The target is anthranilate synthase component 2.

Target sequence: MILIIDNYDSFTYNLAQYISELYEPTIVYRSDKVAIEQIKKLKPKAIIISPGPGKPEDAGISINLVETLGPQIPILGICLGHQTIGQVFGAKISLAPILMHGKTSLIFHNKIGLFEDIENPFLATRYHSLIIENSNLPELLNITAWTSDGLIMGIEHTYYKHIQGIQFHPESILTEPGKQLLENFLKKYVI

Starting minibinder sequence: MEKMTEEEVKAAAVKYYKEHGADELIEILDLLDNPSAIFIKDGNIVEFYDEDGELIYAIVYKKQ

All structures and outcomes described here are computed predictions, and none has been checked by experiment.

Step 1 makes four edits to the binder: I to L at position 28, L to A at 32, Y to H at 61 and K to S at 62. The variant is about level by the score with the starting design, which remains the reference, the best design so far. Binder L28 adds target P25 to its contact with I27, while binder H61 rests against target E24 and S62 gains a hydrogen bond to it. Binder L31 also gains a backbone hydrogen bond to target Y29. In exchange, position 32 gives up most of its packing on target Y29 and L42, position 62 leaves target E21, and the binder's own E24 comes near the like-charged target E24. These gains and losses may cancel.

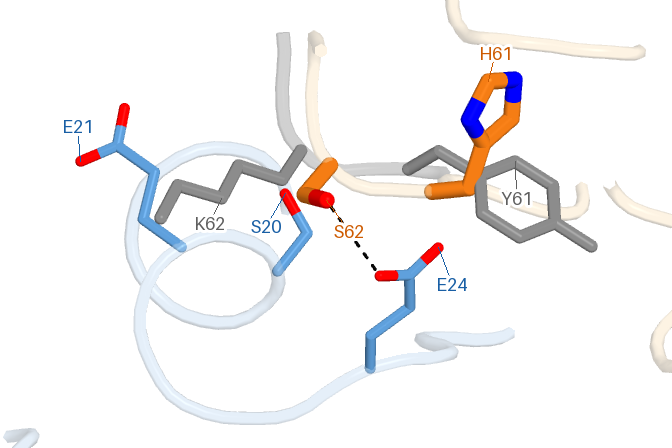
K to S at position 62 and Y to H at 61 beside target S20, E21 and E24, with old side chains in gray, new ones in orange and target residues in blue. The close-ups each come from a single predicted structure, whose polar contacts are dashed; some don't hold up in repeat predictions, and the text doesn't count them.

Step 2, Y to R at loop position 61, is expected to enhance affinity and becomes the reference. The tyrosine only grazes target Q17, S20 and E24, whereas the arginine forms a salt bridge with E24. Binder K63 also settles against target Q17. A positive side chain plausibly suits this acidic part of the target.

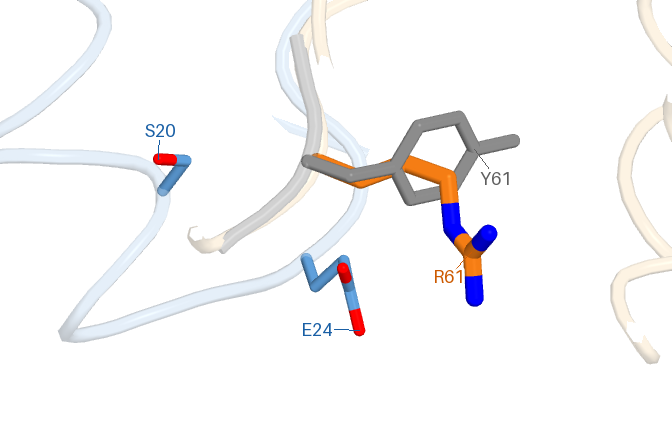
Y to R at position 61, with target S20 and E24.

Step 3 changes I to Y at position 28, in the binder's second helix. The result is superior by the score and is carried forward. In the reference, the isoleucine makes only marginal contact with target P25 and I27. The tyrosine packs against both and reaches target M1 as well, which suggests that the larger ring covers this nonpolar patch more fully.

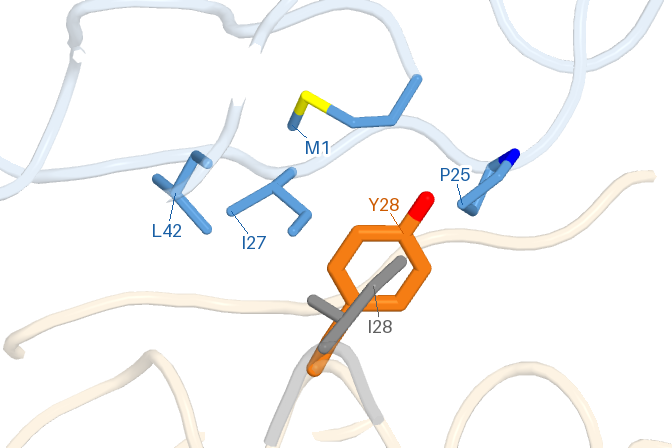
I to Y at position 28, with target M1, P25, I27 and L42.

Step 4 combines Y to F at position 28, D to L at 33, K to T at 41 and E to K at 47. Together they are expected to reduce affinity greatly, and none is kept. The variant cannot be placed reliably on the target, so only the old contacts are known. Binder D33 and E47 hydrogen-bond to target Q38 and Y13 respectively, Y28 covers the nonpolar patch, and binder K41 brushes target Y13. Losing the polar contacts could matter, but no single edit can be blamed.

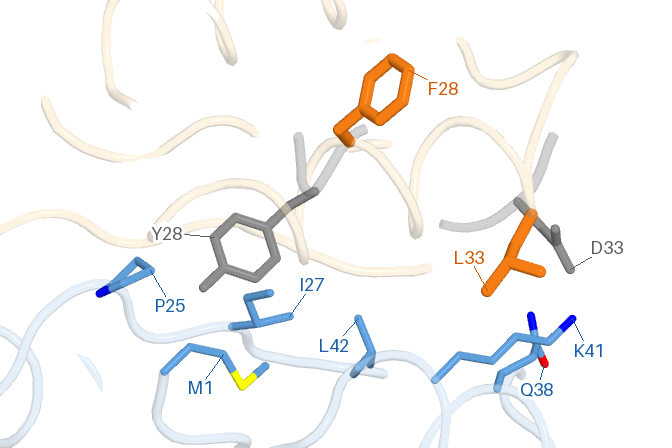
Y to F at position 28 and D to L at 33, with target M1, P25, I27, Q38, K41 and L42.

In step 5, E to W at position 47 is expected to hurt, so the glutamate stays. From the binder's second strand, E47 both lies against target Y13 and hydrogen-bonds to it. Tryptophan keeps the packing but lacks the bond, and binder I45 loses its own contact with Y13. The extra bulk seems a poor trade for a well-placed hydrogen-bond acceptor.

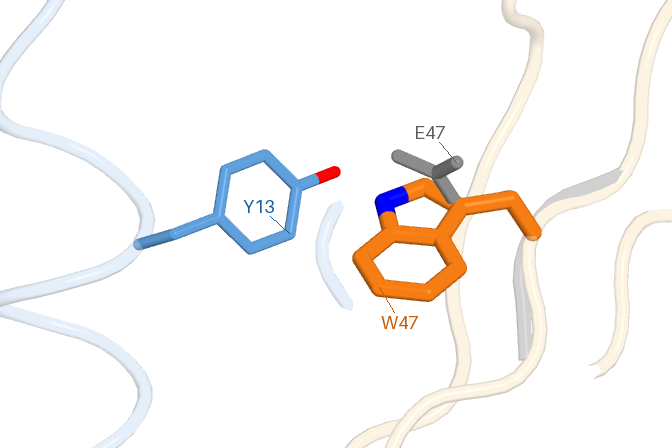
E to W at position 47, next to target Y13.

Step 6 introduces Y to V at position 28, N to G at 44, L to E at 55 and K to T at 62. This variant is inferior by the score and is set aside. Binder E55 gains a salt bridge with target R30 and a hydrogen bond to Y13, and binder T62 adds one to target S20. However, V28 scarcely reaches target I27 and leaves M1 and P25, while G44 loses the hydrogen bond to target Q17. Binder E47 and K63 also disengage from target Y13 and Q17 respectively. The new polar contacts apparently fail to repay these losses.

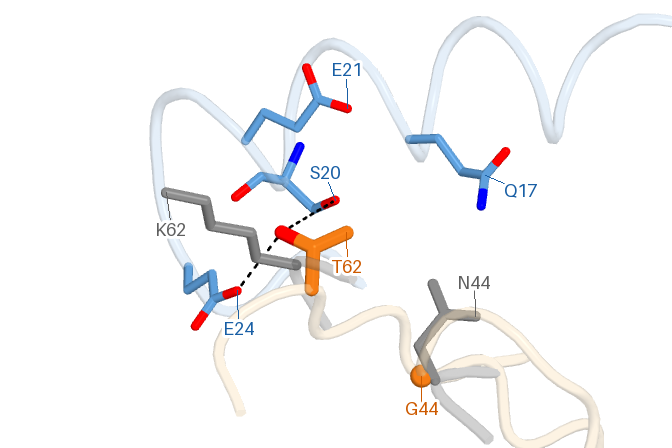
K to T at position 62 and N to G at 44, with target Q17, S20, E21 and E24.

Step 7 brings together D to S at position 33, I to F at 40, Y to F at 49 and K to R at 62. The set is expected to help, and all four edits enter the reference. Binder S33 keeps the hydrogen bond to target Q38 and adds bonds to Y29 through both backbone and side chain, while its neighbor L32 now also reaches target I27. R62 retains the backbone hydrogen bond to target E24 and trades packing against E21 for a bond to that residue's backbone. Positions 40 and 49 make no lasting target contact before or after. A better-seated loop at 32 and 33 is a reasonable explanation, although no edit is isolated.

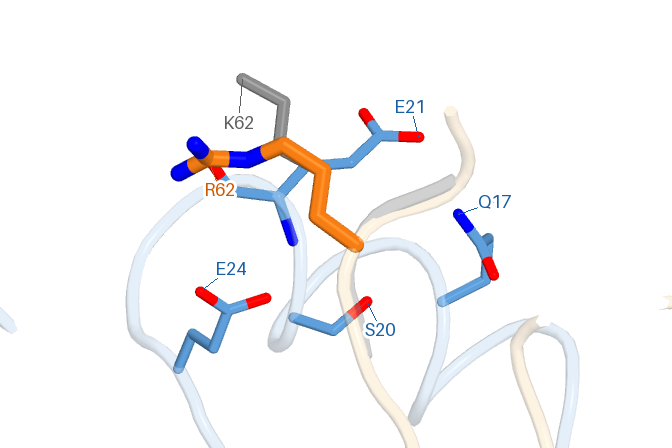
K to R at position 62, with target Q17, S20, E21 and E24.

Step 8, R to F at position 61, is expected to reduce affinity and is not adopted. In the current reference, R61 no longer shows its salt bridge and only skims target Q17, S20 and E24. Phenylalanine skims S20 alone, and binder V60 loses its packing against target T26. Arginine has now outscored two aromatic residues here, perhaps because its charge suits the nearby target glutamates even without a fixed pairing.

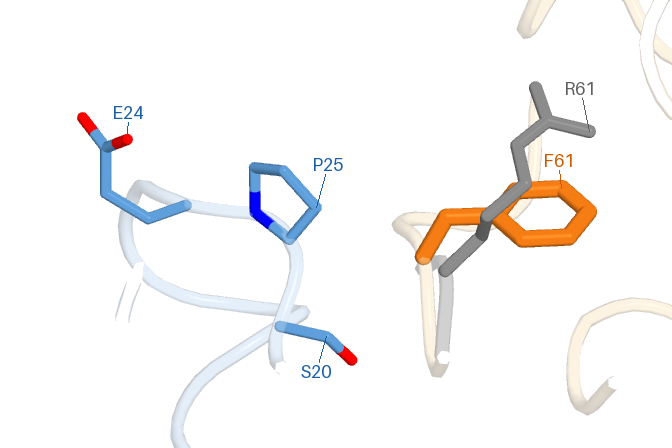
R to F at position 61, with target S20, E24 and P25.

Step 9 changes T to S at position 5 and is inferior by the score, leaving the reference unchanged. Neither residue at this loop position makes a persistent contact with the target, so the contacts do not explain the result.

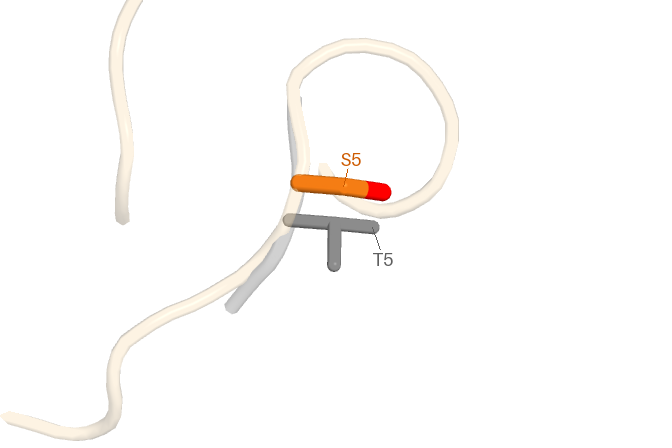
T to S at position 5, with no target residue near enough to be drawn.

In step 10, L to V at position 32 is expected to hurt severely, and leucine is retained. From the loop after the second helix, L32 lies against a hydrophobic cluster of target I27, Y29 and L42. With valine, no dependable binding mode is predicted. Its shorter side chain, branched next to the backbone, may fit poorly. Length alone is an incomplete explanation, since alanine is tolerated in step 1, albeit in an earlier design and alongside other edits.

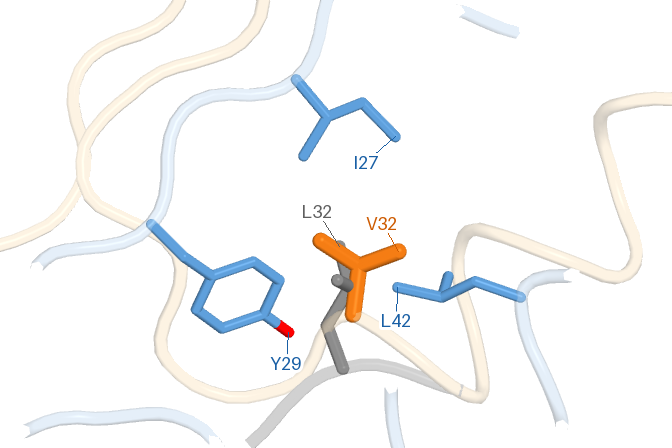
L to V at position 32, with target I27, Y29 and L42.

Step 11, L to Y at position 32, is far inferior by the score and is discarded. The binder adopts a different placement, in which the tyrosine is away from the hydrophobic cluster and only brushes target K33. The space that holds leucine may not accommodate a long, rigid ring with a polar tip.

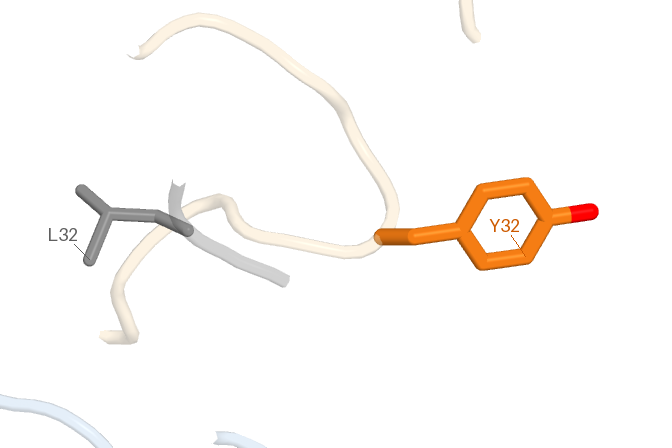
L to Y at position 32, with the old binder laid onto the new pose and no target residue near enough to be drawn.

Step 12 changes L to W at position 32. A large loss of affinity is expected, and the reference stands. The modelled complex is too uncertain to show what replaces leucine's contacts with target I27, Y29 and L42. Taken with valine and tyrosine, the result suggests that shape matters more at this site than the amount of hydrophobic surface.

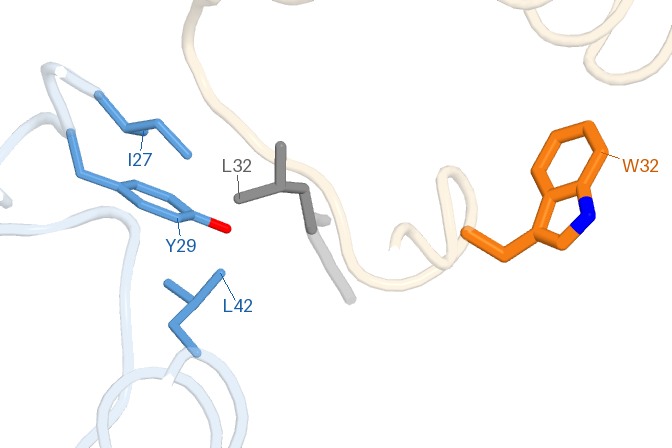
L to W at position 32, with the variant laid onto the earlier design's pose beside target I27, Y29 and L42.

Step 13 combines L to P at position 32, S to P at 33, Y to F at 57 and V to I at 60. The variant is far inferior by the score and is dropped. It has no trustworthy placement on the target. In the reference, binder L32, S33 and Y57 all contact target Y29, and V60 sits against target A16 and T26. Proline restricts the backbone and has neither an amide hydrogen nor a hydroxyl, so two in a row could disrupt the loop and its bonds. The two strand edits cannot be judged separately.

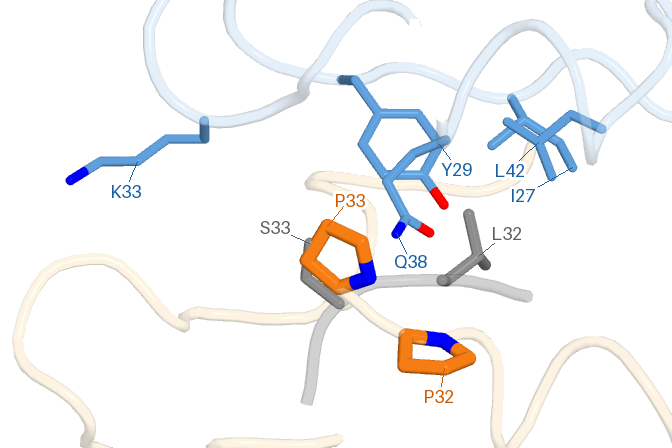
S to P at position 33 and L to P at 32, with target I27, Y29, K33, Q38 and L42.

Step 14 makes the edits L to I at position 32, E to L at 47, D to W at 50 and R to L at 62. They are expected to reduce affinity sharply and are not carried forward. Again no reliable complex emerges. The edits remove the side chains that hydrogen-bond to target Y13 (binder E47) and pair with target K33 (binder D50), and they replace R62, which bonds to the backbone of target E21. Isoleucine also branches as valine does. Any of these changes could contribute.

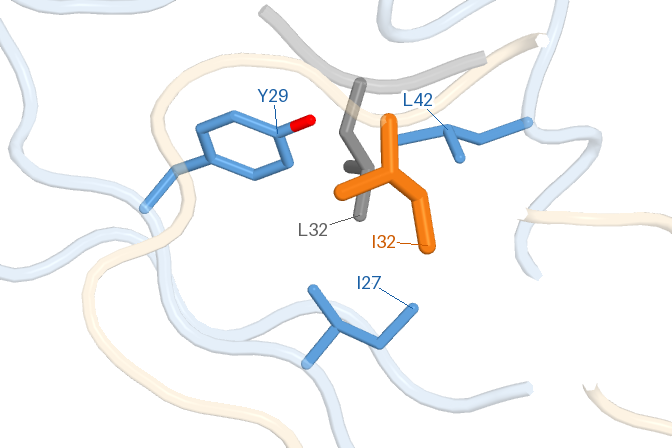
L to I at position 32, with target I27, Y29 and L42.

In step 15, V to E at position 60 is expected to hurt greatly, so valine stays. V60, in the binder's third strand, packs against target A16 and T26 and pairs with the T26 backbone. Glutamate holds none of these contacts, and the binder shifts. Binder N44 loses its bond to target Q17, E47 its bond to target Y13, and A58 its packing against Y13. A charge is probably costly to bury at this strand junction.

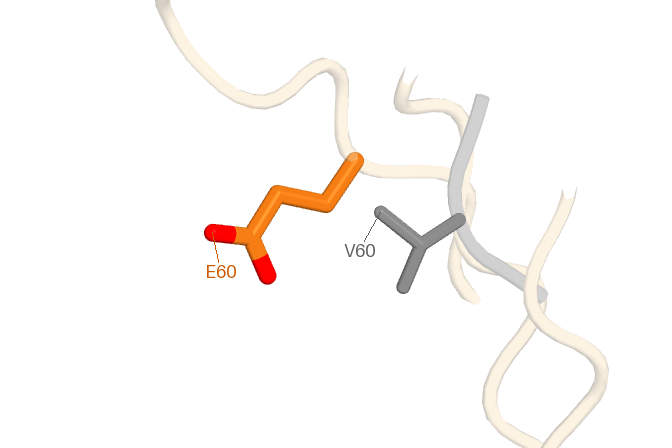
V to E at position 60, with the old binder laid onto the new pose and no target residue near enough to be drawn.

Step 16 introduces L to Y at position 32, S to D at 33, I to Y at 56 and R to I at 62. By the score it is far inferior to the reference, which is kept. No placement is predicted with confidence. Y32 is already very unfavorable alone and may be sufficient explanation. The other edits also put at risk the bonds from S33 to target Y29, the packing of I56 against target Y29 and K33, and the bond from R62 to target E21.

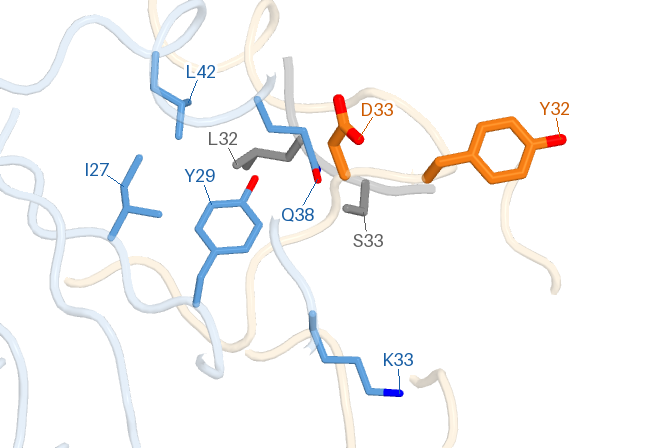
S to D at position 33 and L to Y at 32, with target I27, Y29, K33, Q38 and L42.

The best design overall is the one from step 7, which differs from the start by Y28, S33, F40, F49, R61 and R62. It is far superior to the starting design by the score, and its interface is predicted with confidence.

Final minibinder sequence: MEKMTEEEVKAAAVKYYKEHGADELIEYLDLLSNPSAIFFKDGNIVEFFDEDGELIYAIVRRKQ

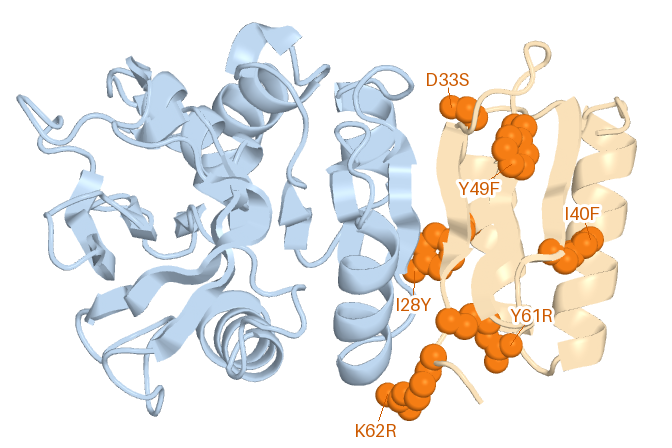
The whole final complex, with the target in pale blue, the binder in pale orange and the side chains that differ from the start as orange spheres.

The predictions favor a binder that pairs a strand with the target's own, through backbone hydrogen bonds from binder I56, A58 and V60 to target R30, V28 and T26 respectively. Position 60 suits a compact nonpolar side chain. Beside this strand, they favor tyrosine at 28 over target M1, P25 and I27, and leucine at 32 against target I27, Y29 and L42. A small polar serine at 33 bonds to target Y29 and Q38, though its benefit is seen only in combination.

Around this core, the favored design has a hydrogen-bonding glutamate at 47 for target Y13, asparagine at 44 for target Q17, and arginines at 61 and 62 near target E21 and E24. Acidic residues at 50 and 54 pair with target K33. Of these, only 47 and 61 are tested individually. The predictions argue against valine or large aromatics at 32, glutamate at 60, tryptophan at 47 and aromatics in place of R61. Among single edits, the largest expected losses of affinity come at positions 32 and 60.